Target, an addiction module antidote protein from Sphingobium (possibly a single domain of it): MMTIELTRFDAAAYLTEAEDQADLLAEALATGDVHVITQAIGIVARAHGMTELAQETGIKRQQLYRVLGPEGNPTLGTMLKLLPALGLRMRIEAAA

Starting binder, a 118-residue nanobody: QVQLQESGGGLVQAGGSLRLSCAASGTISRILLMGWYRQAPGKERELVAGILRKSVPIYADSVKSRFTISRDNAKNTVYLQMNSLKPEDTAVYYCAASDFRSNYIEYWGQGTQVTVSS

Predicted complex (target, then binder):
Amino acid sequence: MMTIELTRFDAAAYLTEAEDQADLLAEALATGDVHVITQAIGIVARAHGMTELAQETGIKRQQLYRVLGPEGNPTLGTMLKLLPALGLRMRIEAAA
Amino acid sequence: QVQLQESGGGLVQAGGSLRLSCAASGTISRILLMGWYRQAPGKERELVAGILRKSVPIYADSVKSRFTISRDNAKNTVYLQMNSLKPEDTAVYYCAASDFRSNYIEYWGQGTQVTVSS
Repeated sequence: MMTIELTRFDAAAYLTEAEDQADLLAEALATGDVHVITQAIGIVARAHGMTELAQETGIKRQQLYRVLGPEGNPTLGTMLKLLPALGLRMRIEAAA
Repeated sequence: QVQLQESGGGLVQAGGSLRLSCAASGTISRILLMGWYRQAPGKERELVAGILRKSVPIYADSVKSRFTISRDNAKNTVYLQMNSLKPEDTAVYYCAASDFRSNYIEYWGQGTQVTVSS
């Protein structure tokens, strides 16, 4: 008999397409919740590869885990380094 | 807290179809995954299908061409259409949900039995 207490789930393992990653981030941004947004970026970063991302951005891997972790709040400057390395770009659209 | 209400299990012959549904209520704004896990006797629970947020479907390889997951965002309800069912699909199917803050499934439905006879 197996114990059913904690079942791991990591969305990064399933987000292999850039369009899916961009959709996740757009939905997270729409919430306006910094914790949701930061965790969504963390998921996309892990899908890309944290070692590769560190090399591409010049941000130390340890620092990436910290700023994208549960208590993280990456700066706009950090976001501007991360998004291009992830193959994404930010566009601003007028609200209605 | 999130509550998950499942329906739609049952007994079906091989080759048949079933549709499962799961409605979520409570504090759902932070839900990352809504979907389905299954557990056959003597086996570990395994992911079957889910939707990340509102629109991104994911599937286990074993069901990818036969099962379709969808979501009615207005009702916060996910549906699992199971076609071309096989005896090896026999299991208890659990609606499952996680939120952005957790690498674990935090919420489980009660489970519904799906039995596929040959």

The site comprised the target's loop from Leu6 to Phe9 and a neighbouring, mostly helical surface carrying hydrophobic residues such as Tyr14, Leu15, Leu24, Val36 and Ile43, along with the acidic Asp20, Glu27 and Asp33. All three binder CDRs and several framework residues met this surface. Nanobody positions are numbered sequentially along the chain. All structures and binding effects described here were computed, not measured.

The first variant put alanine in place of the binder's Ser55, which hydrogen-bonded to target Glu27, and proline in place of Tyr104, which lay against target Leu6, Thr7 and Arg8 and hydrogen-bonded to the last. Its predicted hold on the target was weaker. Neither new residue kept steady contact, the binder shifted, and its Asn103 lost a backbone hydrogen bond to target Phe9. Proline may have distorted CDR3, although the serine swap could also have contributed.

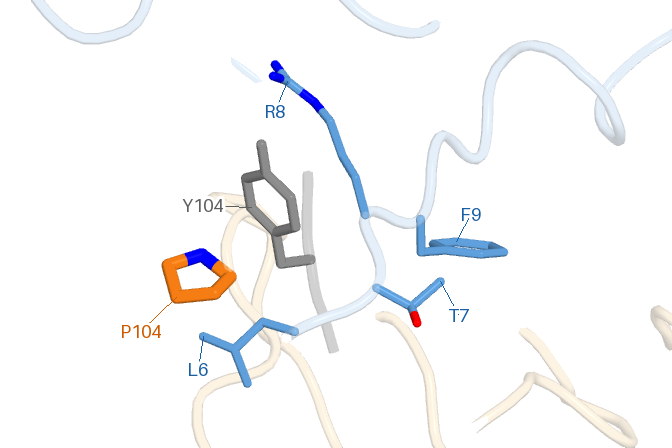
Proline (orange) in place of binder Tyr104 (gray), with target residues Leu6 to Phe9 (blue). Each close-up shows one of several predicted models, with close polar atoms joined by dashes; the description keeps to bonds found in a majority of the models.

Next came phenylalanine in place of Leu52, a CDR2 residue resting on target Phe9, Ala11 and Leu15, and tryptophan in place of Tyr104 on the target loop. This variant was predicted to be a weaker binder than the current lead, still the starting design. Both rings kept the same neighbours, but the hydrogen bond to target Arg8 disappeared. Extra bulk at either position may have fitted poorly.

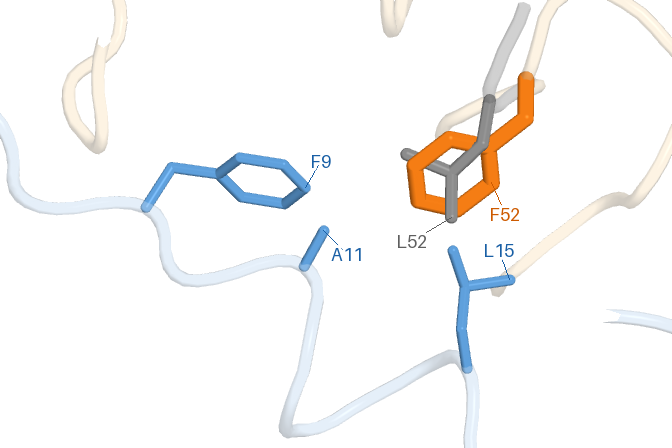
Phenylalanine in place of binder Leu52, with target Phe9, Ala11 and Leu15.

Methionine in place of the same Leu52 was paired with phenylalanine in place of Ser98, a CDR3 residue that only grazed target Phe9. The computed result was a probable large impairment. No reliable bound arrangement emerged, so contacts could not explain the loss.

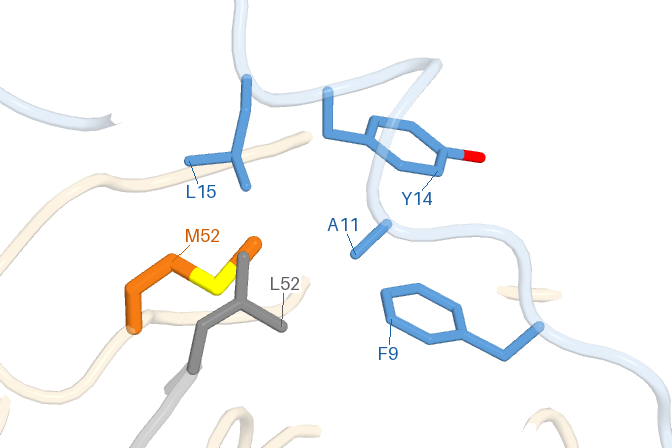
Methionine in place of binder Leu52, with target Phe9, Ala11, Tyr14 and Leu15.

Another variant placed asparagine at the binder's Tyr104 and valine at Ile105, which packed against target Thr7 and Phe9 and bonded backbone to backbone with Thr7. The modelled hold was weaker. Asparagine reached only target Leu6, valine kept Thr7 but lost Phe9, and the salt bridge from binder Arg30 to target Asp33 disappeared. Together, the shorter side chains probably covered too little of the loop.

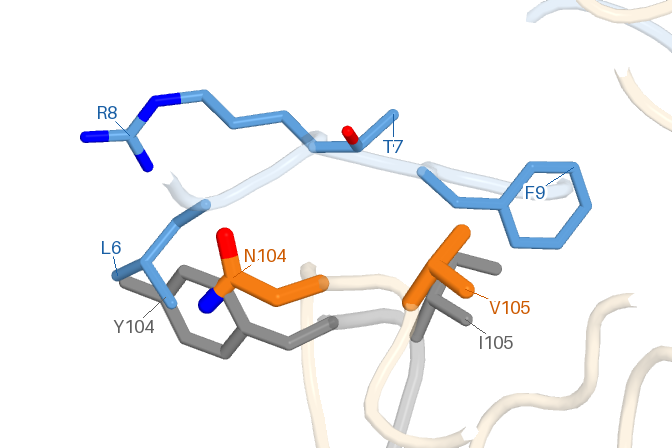
Asparagine and valine in place of binder Tyr104 and Ile105, with target Leu6 to Phe9.

In CDR2, glycine went in place of Arg53, which touched target Leu24 and formed a salt bridge with Glu27, and isoleucine in place of Val56, which rested on target Asp20. This variant was predicted to bind more strongly and became the current lead. Glycine made little contact and binder Ser55 lost its hydrogen bond to target Glu27, but isoleucine reached target Leu15 and Leu24 as well as Asp20. Added hydrophobic burial or a more adaptable loop may have outweighed the lost polar contacts.

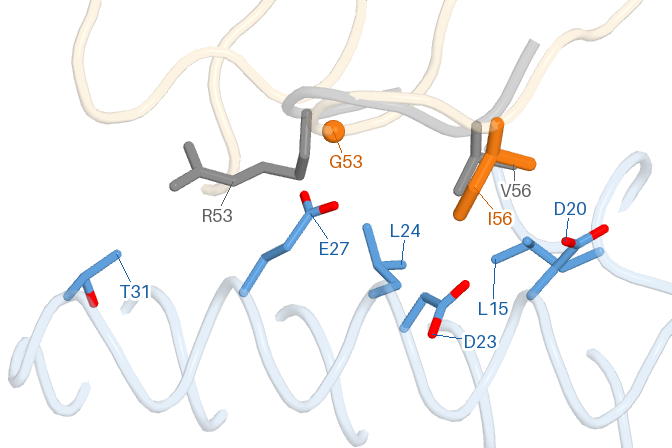
Glycine and isoleucine in place of binder Arg53 and Val56, with target residues including Leu15, Asp20, Leu24 and Glu27.

Lysine was then put in place of Arg30, the CDR1 residue contacting target Asp33 and Val36, and arginine in place of Tyr104, which still covered the target loop but no longer hydrogen-bonded to Arg8. The prediction was a probable wash. Lysine preserved the salt bridge and the Val36 contact, while arginine touched only target Leu6, suggesting that a ring at 104 was dispensable in this setting.

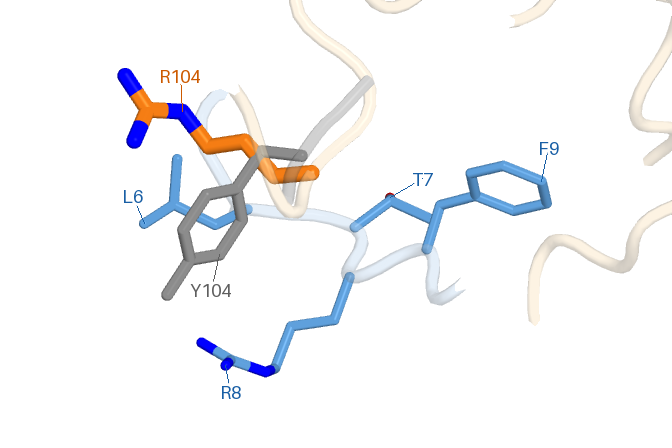
Arginine in place of binder Tyr104, with target Leu6 to Phe9.

The next variant carried lysine in place of Ile58, a CDR2 residue seated against target Phe9 and Tyr14, and phenylalanine in place of Ser98, at the edge of that same Phe9. Its predicted hold was much weaker. The new ring reached Phe9, but the binder shifted: its residues 52 and 58 lost Phe9, its Leu47 lost target Tyr14, and its Ile56 lost target Leu15. A charge on this hydrophobic patch, crowding from position 98, or both could have been responsible.

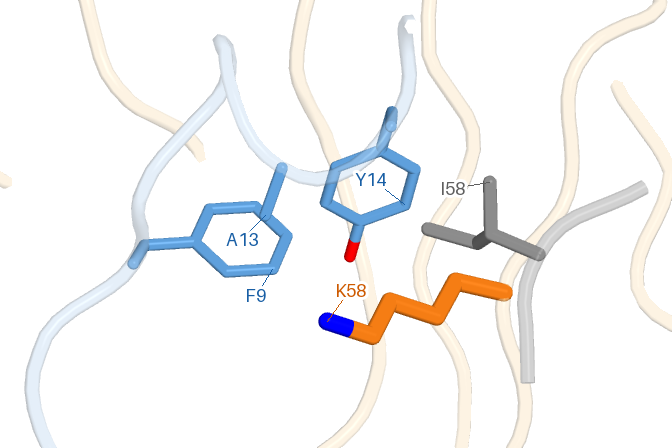
Lysine in place of binder Ile58, with target Phe9, Ala13 and Tyr14.

Tyrosine in place of Leu32, a CDR1 residue touching target Ala11, Leu24 and Ile43, was combined with glutamate in place of Asn103, whose backbone bonded to target Phe9. The variant was modelled as a weaker binder than the current lead. Glutamate kept that bond and added a salt bridge to target Arg8, but tyrosine lost Ala11. Among mixed changes elsewhere, binder Arg30 lost its salt bridge and Ile56 left target Leu15. An exposed ion pair may have been poor compensation for disturbed packing.

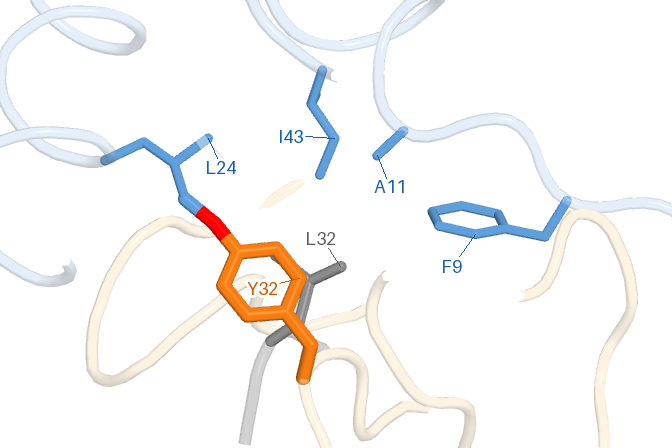
Tyrosine in place of binder Leu32, with target Phe9, Ala11, Leu24 and Ile43.

A single swap put phenylalanine in place of Arg101, a CDR3 residue that only brushed target His35 and Gln39. The computed result was a probable improvement, and this variant became the current lead. The ring settled against target His35, Val36 and Gln39, probably burying helix surface that the flexible, charged arginine had left exposed.

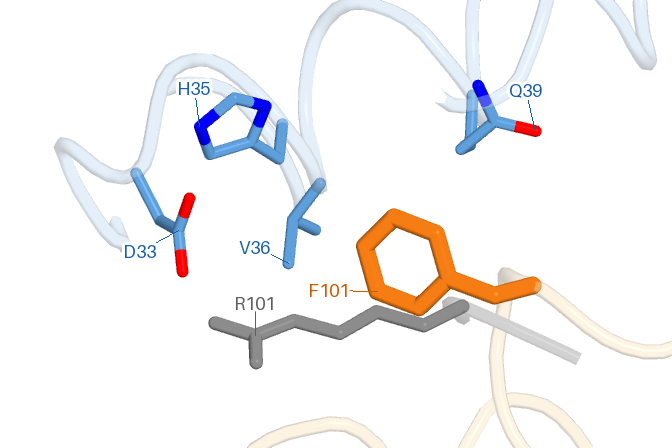
Phenylalanine in place of binder Arg101, with target Asp33, His35, Val36 and Gln39.

Phenylalanine was also tried alone in place of the binder's Tyr104, over target Leu6, Thr7 and Arg8. The predicted hold was essentially unchanged. The ring kept all three neighbours, so the tyrosine hydroxyl apparently contributed little in this lead.

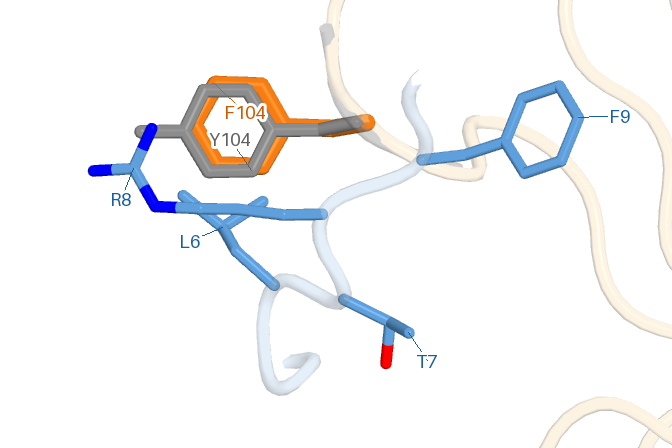
Phenylalanine in place of binder Tyr104, with target Leu6 to Phe9.

Aspartate then went in place of Leu33, a CDR1 residue on target Phe9, and valine in place of Phe101, on target His35, Val36 and Gln39. This variant was predicted to be a far weaker binder than the current lead, and no dependable complex was obtained. Burying a carboxylate against an aromatic ring is generally costly, and valine offered less surface than phenylalanine, so either swap could have mattered.

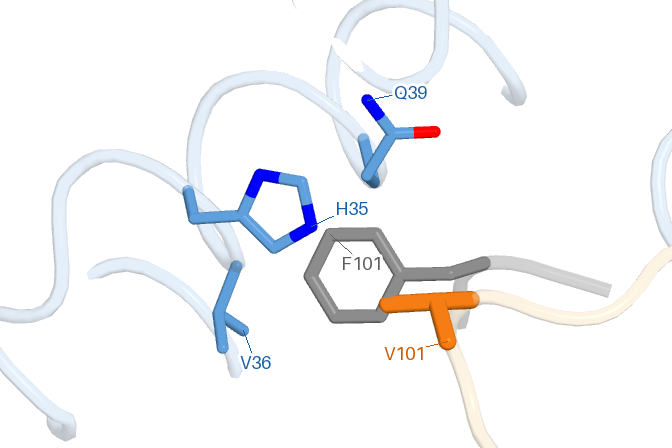
Valine in place of binder Phe101, with target His35, Val36 and Gln39.

Glutamate in place of the binder's Leu52, on target Phe9, Ala11 and Leu15, accompanied tyrosine in place of Asn103, the backbone partner of Phe9. The modelled outcome was a probable severe impairment. The binder's placement was again unresolved. A charge among hydrophobic residues was a plausible cause, though the tyrosine's effect could not be separated.

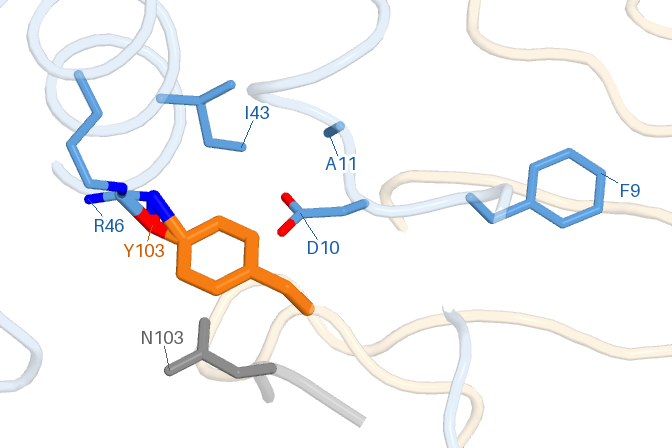
Tyrosine in place of binder Asn103, with target Phe9, Asp10, Ala11, Ile43 and Arg46.

Phenylalanine in place of Leu52 returned, now with leucine in place of Phe100, the CDR3 residue lying across target Leu24, Val36, Ala40 and Ile43. The computed hold was much weaker. The ring at 52 added target Tyr14 to its neighbours, but leucine at 100 only skimmed Ile43. Vacating the hydrophobic surface between the target helices probably added to any cost of enlarging position 52.

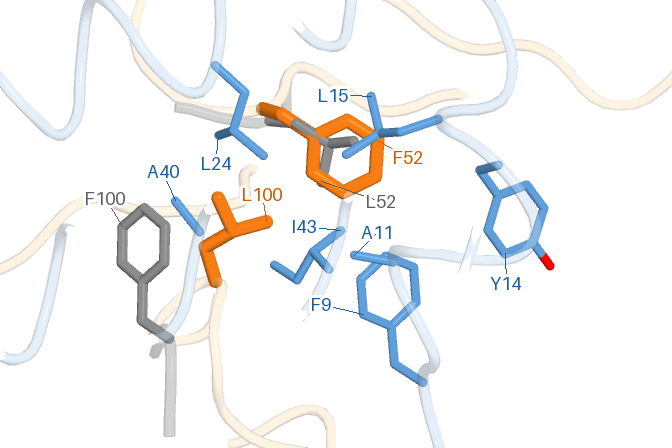
Phenylalanine and leucine in place of binder Leu52 and Phe100, with target residues including Phe9, Leu15, Leu24 and Ile43.

In CDR1, threonine went in place of Arg30, which contacted target Asp33 and Val36, and phenylalanine in place of Leu33, on target Phe9. Predicted binding was about the same as the current lead's. Threonine lost the salt bridge and scarcely reached Val36, while phenylalanine retained Phe9. Either the salt bridge mattered little or the new ring offset its loss.

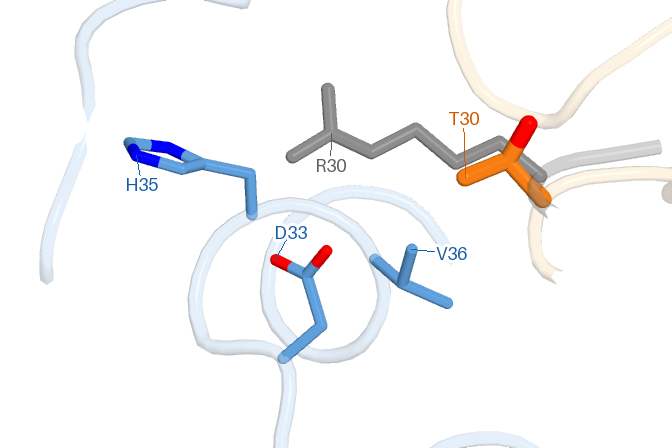
Threonine in place of binder Arg30, with target Asp33, His35 and Val36.

Phenylalanine in place of Leu33 was next paired with leucine in place of Lys54, a CDR2 residue that touched target Glu27 and hydrogen-bonded to it through the backbone. The prediction was a probable improvement, making this the current lead. Both positions kept their partners, so contacts alone did not explain the gain. The backbone bond needed no lysine side chain, and either larger nonpolar surface may have fitted more closely.

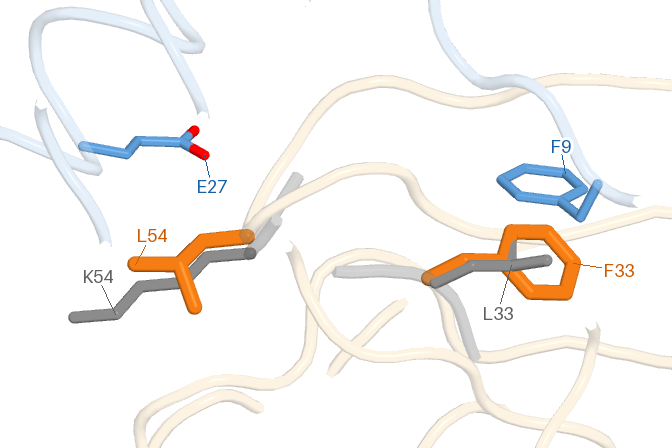
Phenylalanine and leucine in place of binder Leu33 and Lys54, with target Phe9 and Glu27.

Tyrosine in place of the binder's Phe100, on target Leu24, Val36, Gln39, Ala40 and Ile43, was combined with glycine in place of Ile105, on target Thr7 and Phe9. The modelled hold was weaker. Residue 100 gained a backbone hydrogen bond to Gln39 but lost Leu24, while glycine lost Phe9 and the backbone bond to Thr7. A looser CDR3 or a poorly accommodated hydroxyl could account for the decline.

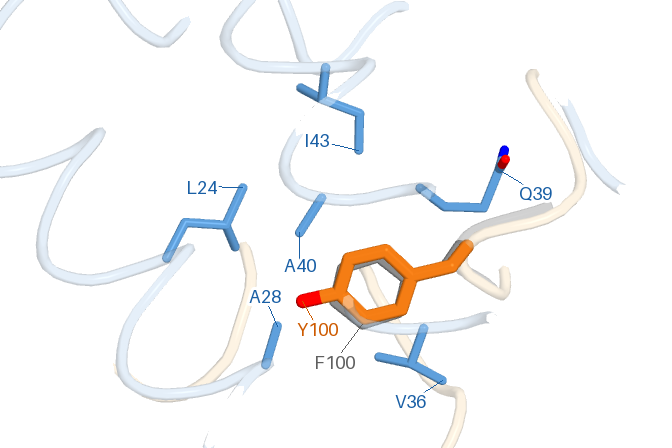
Tyrosine in place of binder Phe100, with target residues including Leu24, Val36, Gln39 and Ile43.

The best design overall carried Phe33, Gly53, Leu54, Ile56 and Phe101. It was predicted to bind far better than the starting nanobody, with a confidently modelled interface.

Final binder: QVQLQESGGGLVQAGGSLRLSCAASGTISRILFMGWYRQAPGKERELVAGILGLSIPIYADSVKSRFTISRDNAKNTVYLQMNSLKPEDTAVYYCAASDFFSNYIEYWGQGTQVTVSS

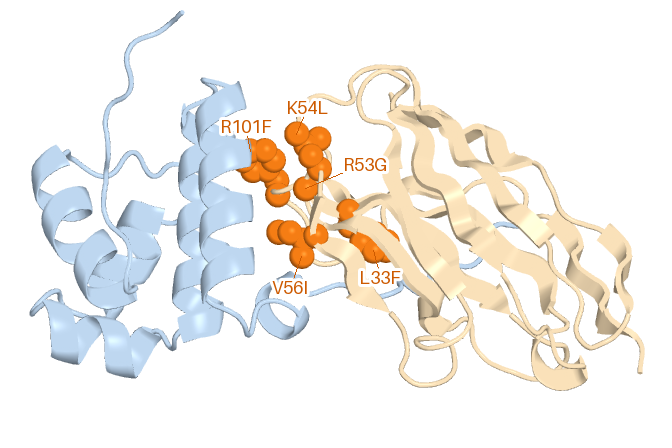
The final complex, with the target pale blue, the binder pale orange and side chains that differ from the start as orange spheres.

For this target, the predictions favored hydrophobic coverage of two patches. Binder Phe33, Leu52, Ile58 and Ile105 surrounded target Phe9, with Ile56 extending the cover to target Leu15 and Leu24. On the helices, binder Leu32 and Phe100 met target Ile43, while Phe101, the only individually isolated gain, covered target His35, Val36 and Gln39. Backbone hydrogen bonds from binder positions 103, 105 and 54 to target Phe9, Thr7 and Glu27 completed the interface.

Peripheral salt bridges appeared less important: the binder tolerated lysine or threonine at 30, glycine at 53, and phenylalanine or arginine at 104, mostly alongside other swaps. The predictions disfavored variants with charges at 33, 52 or 58, a ring at 32 or 98, proline at 104, a smaller residue at 105, or any tested replacement of Leu52 or Phe100, although each of these cautions rested on paired swaps.